User: The target is a DUF4019 domain-containing protein from Gammaproteobacteria, and the binder is a nanobody. Where do they meet?

Target: MKKLFLILTLCVSSAVWANGDSGSGAAKEWLNIVDAGNYIESWKKADSFFKSQLTESKWDAALKGVRAPLGKVISRSELSSKAHSSLPGAPDGEYLVIQYQTEFSNKKTSIETLTLSKSSGQWLPVGYFIK

Starting nanobody: QVQLVESGGGSVQPGESLRLSCQASGRNFGIIGMAWYRQAPGKQRELVARIWSDGSTEYGDSAWGRFTISRDNTRNTVYLQMTSLNVEDTAVYYCNGEVLSRGPILIFRDYWGRGTQVTVSS

Backbone model:
Amino acid sequence: MKKLFLILTLCVSSAVWANGDSGSGAAKEWLNIVDAGNYIESWKKADSFFKSQLTESKWDAALKGVRAPLGKVISRSELSSKAHSSLPGAPDGEYLVIQYQTEFSNKKTSIETLTLSKSSGQWLPVGYFIK
Amino acid sequence: QVQLVESGGGSVQPGESLRLSCQASGRNFGIIGMAWYRQAPGKQRELVARIWSDGSTEYGDSAWGRFTISRDNTRNTVYLQMTSLNVEDTAVYYCNGEVLSRGPILIFRDYWGRGTQVTVSS
């Protein structure tokens, strides 16, 4: 009786996590960190694969070079969100590739691509670039 | 692919100056840093100077105070201004580019030019 109740409690906990664990929500949270210029924090909040590619300081330098000339975000609209089970150069897994059309104060039209992985149990970034 | 092409090498006398250039070209790349390395005969390749995309720089011991790295972002070109050259500066100078892929997955790669010879002799 009490052991079966513990099993049901675990099922309820899983349902709560599903409601708060959207890839789109995780992407917005991470982009807020980037938009604030907190590039070191954006590295710390990324997936372990992302962190294996370059150091914290190299990432900070890279994003300063990319984002500073663009200025602040004026608007950002999601263009697409596509699930993948594999991506070139990465292990098979659960991925979400999200593209945004973004206006920056110094550039009217840009495309941001943010890729999340769920390998850790949470949607965490494994790639980000702007065109 | 990213291609790096060095130019500006040659033969000079001690005390003279040279300016090396490295032009980057290619598709689907985001250069985060460019550097000059050199390799003298019988020695290991060593860092001379590096410039990051945010404009910050690093210098190797051999270059400190005499060499200056700079970047022209409009031409995707980095320069190494070398002054007060001496015989010990004789080497092949290589351009290096550190690149993040412009794809869904963050992929870090190094690219190297073929090098340009600098010869300092009296």
């Amino acid at each position: 009786m009490k052991k079966l109740f513990l099993i049901l409690t675990l099922c309820v906990s899983s349902a709560v996590w599903a409601n708060g664990d959207s890839g789109s929500g995780a992407a917005k949270e991470w982009l807020n960190i980037v938009d604030a210029g907190n590039y070191i924090e954006s590295w710390k909040k990324a997936d372990s694969f992302f962190k294996s590619q370059l150091t914290e300081s190299k990432w900070d330098a890279a994003l300063k070079g990319v984002r500073a000339p663009l200025g602040k975000v004026i608007s950002r609209s999601e263009l697409s969100s596509k699930a993948h089970s594999s991506l070139p150069g990465a292990p098979d897994g659960e991925y979400l590739v999200i593209q945004y059309q973004t206006e920056f104060s110094n550039k009217k039209t840009s495309i941001e691509t943010l890729t999340l992985s769920k390998s850790s149990g949470q949607w965490l970034p494994v790639g980000y670039f702007i065109k | 692919q990213v291609q790096l092409v060095e130019s500006g090498g040659g033969s000079v006398q001690p005390g003279e100056s040279l300016r090396l250039s490295c032009q980057a070209s290619g598709r689907n790349f985001g250069i985060i840093g460019m550097a000059w390395y050199r390799q003298a005969p019988g020695k290991q390749r060593e860092l001379v100077a590096r410039i990051w995309s945010d404009g910050s720089t690093e210098y190797g011991d051999s270059a400190w105070g005499r060499f200056t790295i700079s970047r022209d972002n409009t031409r995707n070109t980095v320069y190494l201004q070398m002054t007060s050259l001496n015989v010990e500066d004789t080497a092949v100078y290589y351009c290096n580019g550190e690149v993040l892929s412009r794809g869904p997955i963050l992929i870090f790669r190094d690219y190297w030019g073929r090098g340009t010879q600098v010869t300092v002799s009296s």

Reply: The site spans a helical face around the target's Leu54, Lys58 and Ala62, strands bearing Thr115 and Val126 to Phe129, and a loop from Leu87 to Ala90. Numbering is sequential along each chain, without an antibody scheme. All structures and binding effects here are computed, not measured.

User: In the binder's CDR1, Ile32 packs against the target's Ala62. What does I32M do?

Reply: The variant is a poorer predicted binder than the start, with no reliable pose. Methionine's longer, more flexible chain may fit less snugly here.

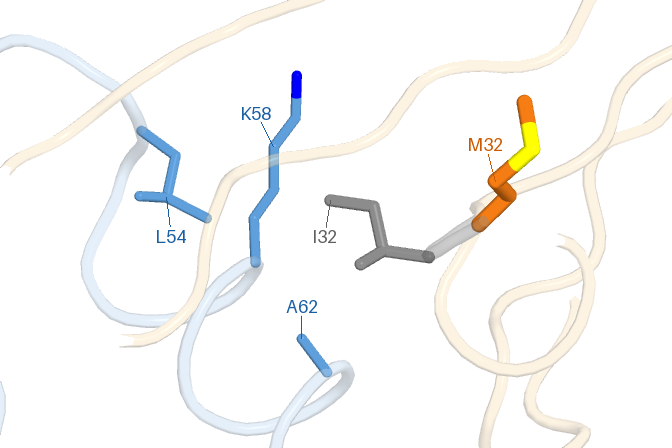
I32M laid onto the earlier pose near Leu54, Lys58 and Ala62, with the old side chain gray, the new orange and target residues blue. Only one of the repeated predictions is pictured each time, with dashes for its possible hydrogen bonds; the description keeps to bonds found in a majority of the models.

User: What about I105L, L106P and D110E in CDR3? Ile105 sits among the target's Phe49, Leu87, Ala90, Tyr95 and Val126. Leu106 contacts Phe50, Gln53 and Leu54 and pairs backbones with Val126, while Asp110 has no lasting contact.

Reply: The predicted effect is strongly negative, and the pose is uncertain. Two well-packed residues change at once, so no single edit can be blamed.

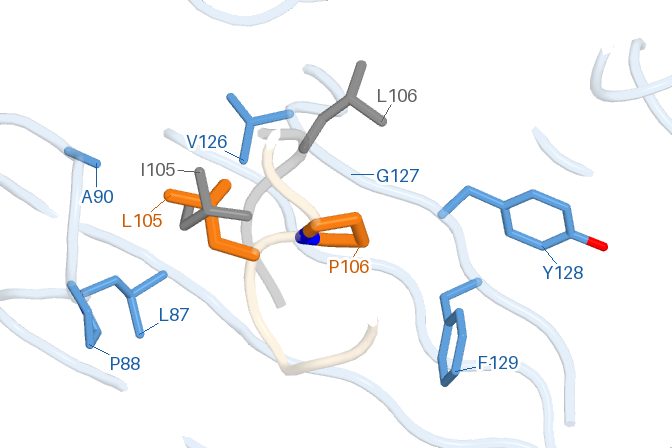
I105L and L106P near the target's Leu87, Ala90 and Val126.

User: The binder's Arg102 only grazes the target's Phe129. How does R102G fare?

Reply: It underperforms in silico and yields no dependable pose. So faint a contact hardly explains that, though glycine may loosen CDR3.

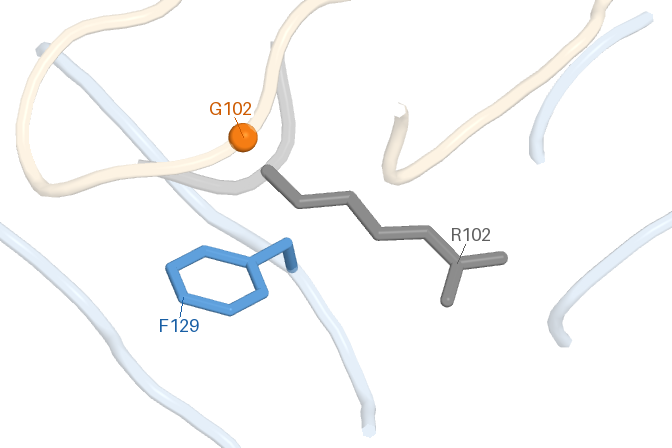
R102G beside the target's Phe129.

User: And L100N with G103A? Leu100 rests on the target's Leu54 and Trp59, and Gly103 brushes Phe129.

Reply: The pair is predicted to be very damaging, leaving the placement unclear. Polar asparagine may suit that greasy patch badly, or alanine may strain the loop.

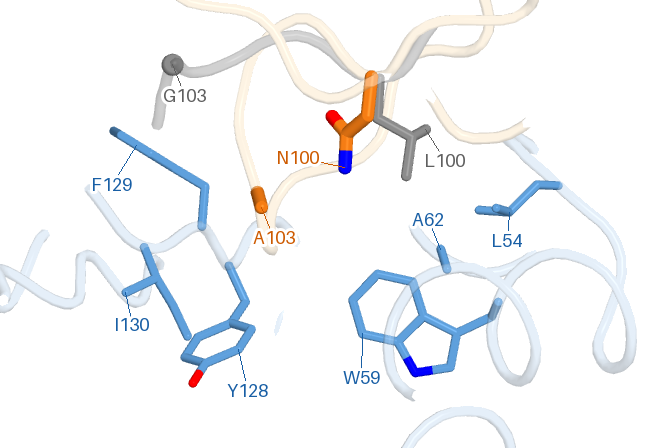
L100N and G103A laid onto the earlier pose near the target's Leu54, Trp59 and Phe129.

User: In CDR2, Trp52 lies against the target's Lys58 and Ala61. What happens with W52Q?

Reply: It is predicted to be tolerated, with no real gain. Gln52 keeps only the Ala61 contact, suggesting that the large ring adds little. The start remains the running best.

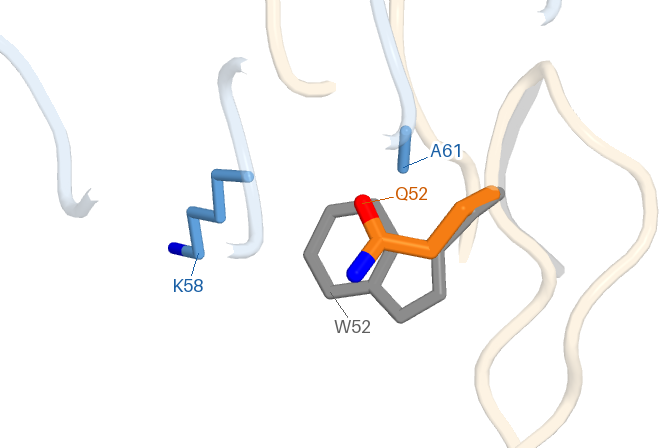
W52Q by the target's Lys58 and Ala61.

User: What of P104G with L106F? Pro104 touches the target's Val97 and hydrogen-bonds to Thr115 through its backbone, and Leu106 still lies by Phe50, Gln53, Leu54 and Val126.

Reply: This is a much poorer predicted binder, without a trustworthy pose. Lost proline rigidity or crowding by phenylalanine could be responsible.

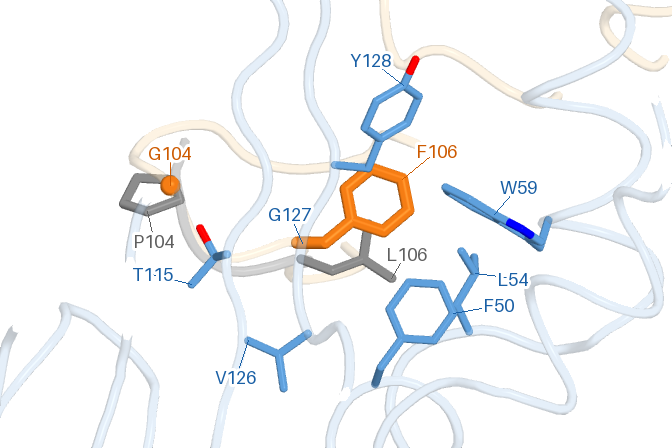
P104G and L106F near the target's Phe50, Leu54, Thr115 and Val126.

User: The binder's Ile107 skims the target's Gln53, Pro88 and Gly89. What does I107Q bring?

Reply: It outperforms the start in silico and becomes the running best. Gln107 only brushes Gln53, but the binder's Phe29 gains packing on Val66, Tyr128 and Phe129. Meanwhile Asp54 leaves the target's Ala61, Pro104 leaves Val97, and Phe108 loses its hydrogen bond to Gln53. A polar side chain may suit this lightly covered spot and let the binder resettle.

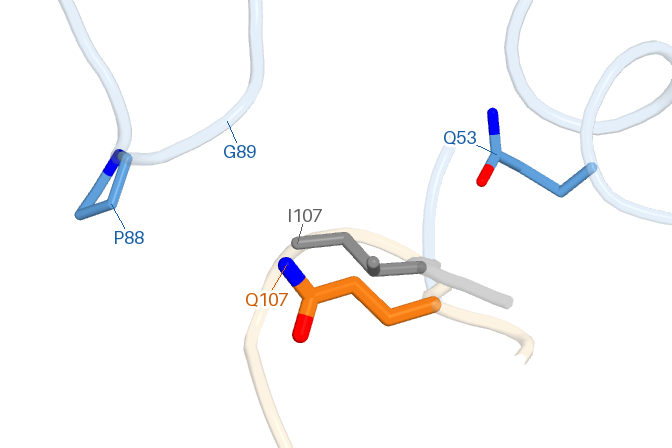
I107Q near the target's Gln53, Pro88 and Gly89.

User: Pro104 now meets the target's Leu87 and still bonds to Thr115. How about P104V?

Reply: It is predicted to be very harmful, and no convincing pose emerges. Valine is hydrophobic and similar in size, so what matters is probably the way proline's ring restrains the backbone.

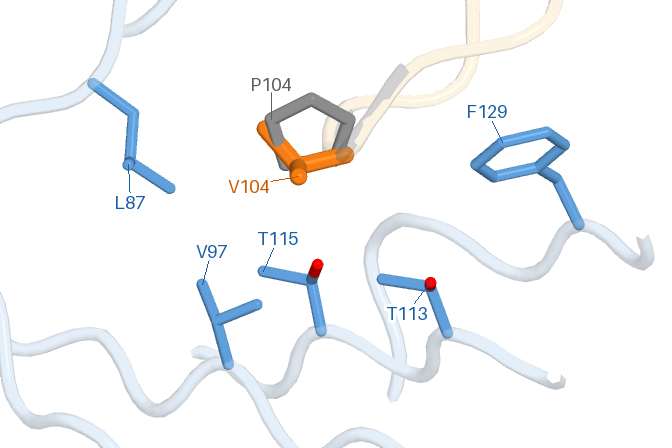
P104V near the target's Leu87, Val97 and Thr115.

User: What about L106P with F108L? Leu106 retains its packing and its backbone bond to the target's Val126, while Phe108 grazes Gln53 and Lys58.

Reply: The variant is a far better predicted binder and takes over as the running best. Pro106 settles on the target's Gly127, giving up the old contacts, and Leu108 takes up Leu54. The binder's Trp52 leaves Lys58, and Ile105 leaves Phe49. Proline may stiffen the loop while leucine covers the vacated patch. Neither edit is isolated, and L106P's earlier showing with other partners suggests that context matters.

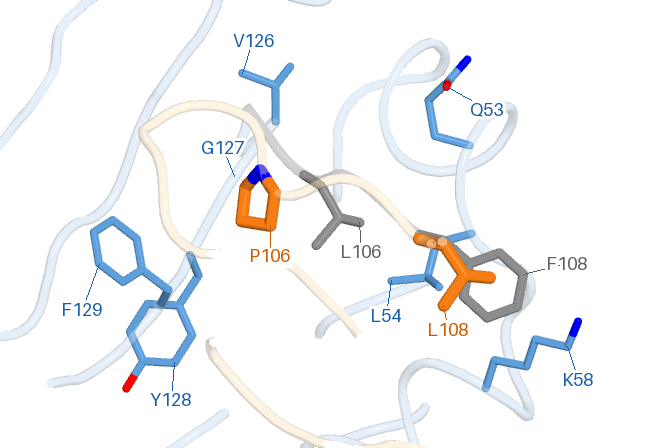
L106P and F108L near the target's Leu54, Val126 and Gly127.

User: Next come N28V, G30F and I105V. Asn28 has no stable contact, Gly30 barely reaches the target's Val66, and Ile105 contacts Leu87, Ala90 and Val126.

Reply: Together they are predicted to be advantageous, giving a new running best. Phe30 spreads over the target's Ala61, Ala62, Gly65 and Val66, Val105 keeps Leu87 and Ala90, and Val28 stays clear. The binder's Phe29 loses Leu63, Tyr128 and Ile130. Small helical residues leave room for a flat ring, a plausible source of the gain, though the edits share the credit.

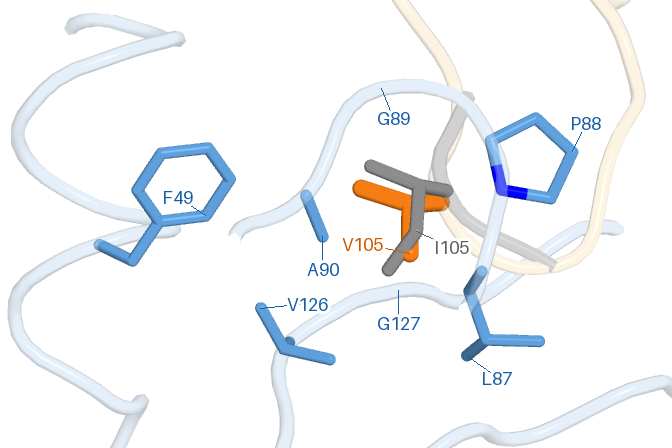
I105V near the target's Leu87, Ala90 and Val126.

User: Ile32 now leans on the target's Lys58. Does I32L matter?

Reply: The predicted effect is neutral, so it is not kept. Leu32 makes the same contact, and either isomer seems able to cover lysine's hydrocarbon stem.

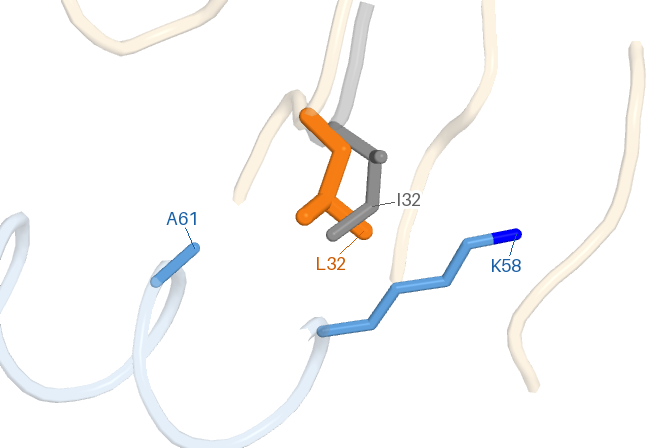
I32L by the target's Lys58 and Ala61.

User: And F29Q together with I32L? Phe29 packs against the target's Val66 and Phe129, and Ile32 against Lys58.

Reply: This variant underperforms the running best in silico. Gln29 keeps Phe129 and hydrogen-bonds to the Tyr128 backbone but loses Val66. Leu32 stays on Lys58, and the binder's Pro106 loses a contact with Phe129. Since I32L alone is neutral, F29Q is the likely cause: the new bond apparently cannot replace aromatic packing.

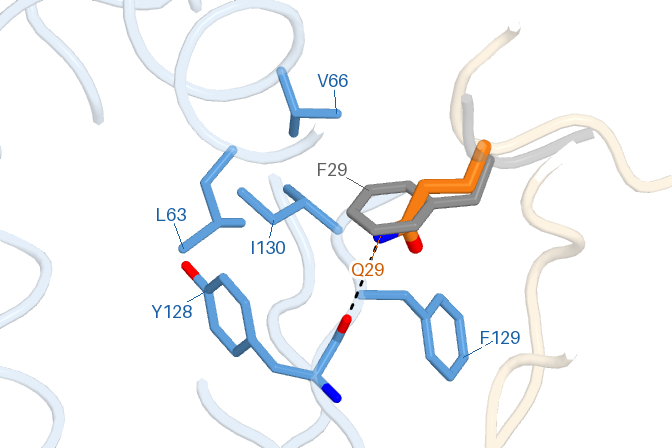
F29Q near the target's Val66, Tyr128 and Phe129.

User: What about F29D, E98Y and V105L? Phe29 touches the target's Val66 and Phe129, Glu98 forms a salt bridge with Lys58, and Val105 contacts Leu87 and Ala90.

Reply: The set is predicted to be severely damaging, with the pose unresolved. It brings charge to a hydrophobic patch, removes the salt bridge's acid and reshapes position 105, any of which could contribute.

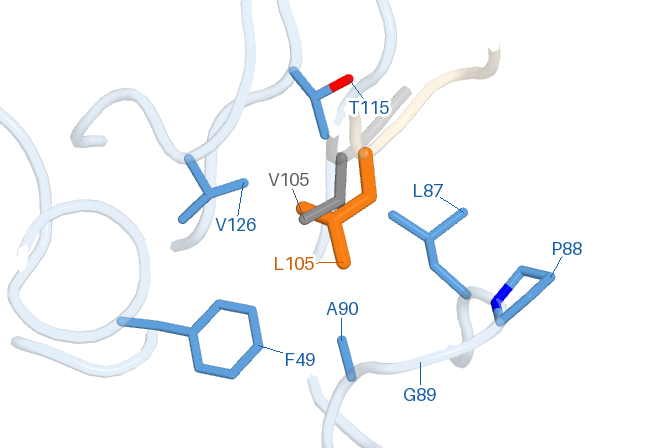
V105L near the target's Phe49, Leu87 and Ala90.

User: The binder's Gly33 makes no consistent contact. What does G33A do?

Reply: It is predicted to be harmless, but no improvement. Ala33 also stays off the target, and its methyl group seems to fit.

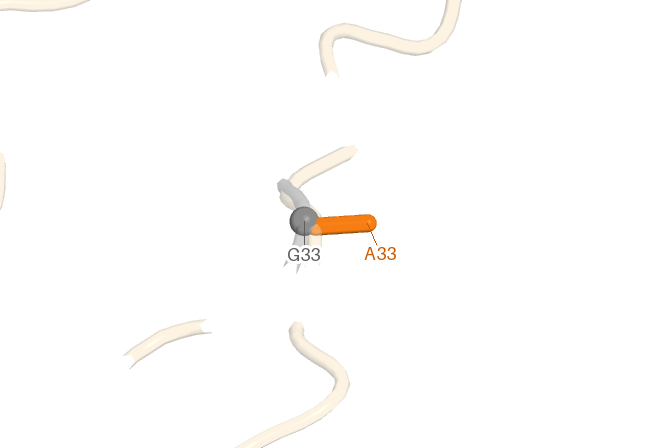
G33A, with no target residue close enough to be drawn.

User: How do I32Y, L100Y and L108A fare? Ile32 rests on the target's Lys58, and both leucines on Leu54.

Reply: The predicted effect is negative. Tyr32 packs against Lys58 and Ala62, Tyr100 against Leu54 and Trp59, and they hydrogen-bond to the backbones of Lys58 and Tyr128, respectively. The binder's Gln107 also bonds to the Gly89 backbone. However, Ala108 hardly reaches Leu54, Phe30 loses Gly65, and Pro106 loses Phe129. The lost packing may outweigh the added bonds.

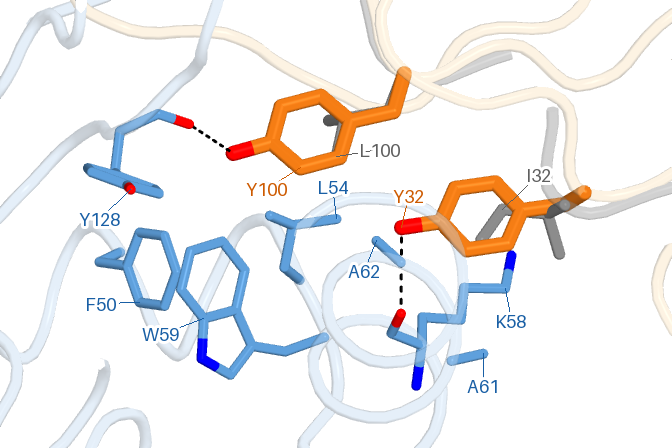
I32Y and L100Y near the target's Leu54, Lys58, Trp59 and Tyr128.

User: And R102I, G103F and P104E? Arg102 now packs against the target's Phe129, Gly103 grazes it, and Pro104 holds Leu87 and Thr115.

Reply: The variant underperforms badly in silico. Ile102 and Phe103 make the same contacts as before, and Glu104 keeps its own and adds Val97. The binder's Val105 gains Phe49 and Val126, while Pro106 loses Phe129. These contacts do not explain so large a drop, but replacing glycine and proline may disfavor the loop's bound shape.

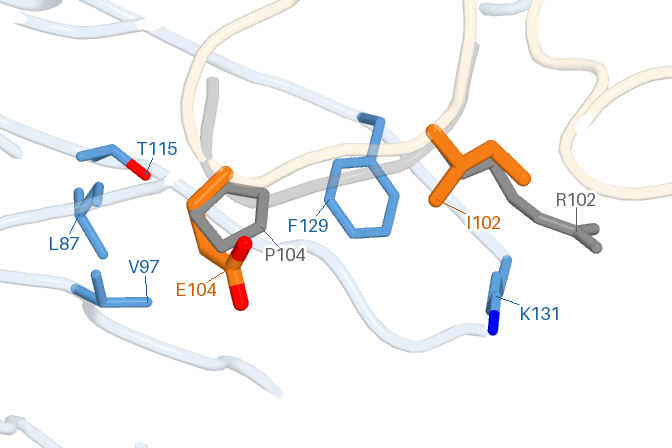
R102I and P104E near the target's Leu87, Val97, Thr115 and Phe129.

User: What about I32V, V105I and L108Y? Ile32 contacts the target's Lys58, Val105 meets Leu87 and Ala90, and Leu108 covers Leu54.

Reply: Their predicted effect is sharply negative. Val32 loses contact, Ile105 adds Val126, and Tyr108 lies on Lys58 instead of Leu54. The binder's Glu98 loses its salt bridge, and Pro106 leaves Phe129. Disruption around Lys58 may be the cost, though the edits cannot be separated.

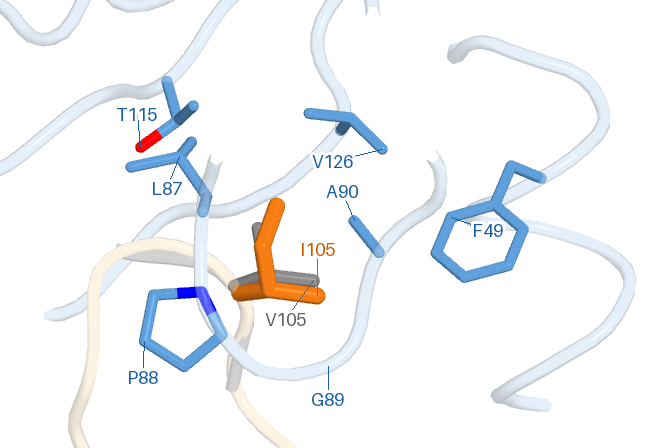
V105I near the target's Leu87, Ala90 and Val126.

User: Which design is best overall?

Reply: The one carrying N28V, G30F, I105V, L106P, I107Q and F108L. It is a far better predicted binder than the start, with a confidently modelled interface.

Final nanobody: QVQLVESGGGSVQPGESLRLSCQASGRVFFIIGMAWYRQAPGKQRELVARIWSDGSTEYGDSAWGRFTISRDNTRNTVYLQMTSLNVEDTAVYYCNGEVLSRGPVPQLRDYWGRGTQVTVSS

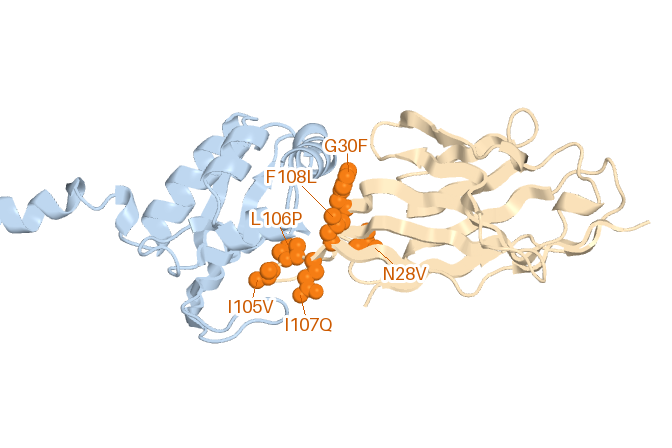
The final complex, with the target pale blue, the binder pale orange and side chains changed from the start as orange spheres.

User: What does this target want from a binder?

Reply: The predictions favor hydrophobic packing from CDR1 and CDR3. In CDR1, that means aromatic Phe29 on the target's Val66 and Phe129, Phe30 across the helix from Ala61 to Val66, and isoleucine or leucine at 32 against Lys58.

In CDR3, they favor acidic Glu98 opposite Lys58, leucines at 100 and 108 on Leu54, Arg102 on Phe129, and compact Val105 against Leu87 and Ala90. Pro104, bonded to Thr115, and Pro106, over Gly127 and Phe129, probably hold the loop's shape, with polar Gln107 at the edge. Several of these preferences rest only on combined edits.

They argue against replacing Pro104, putting methionine at 32 or glycine at 102, making position 29 polar, and trading hydrophobic cover for extra hydrogen bonds.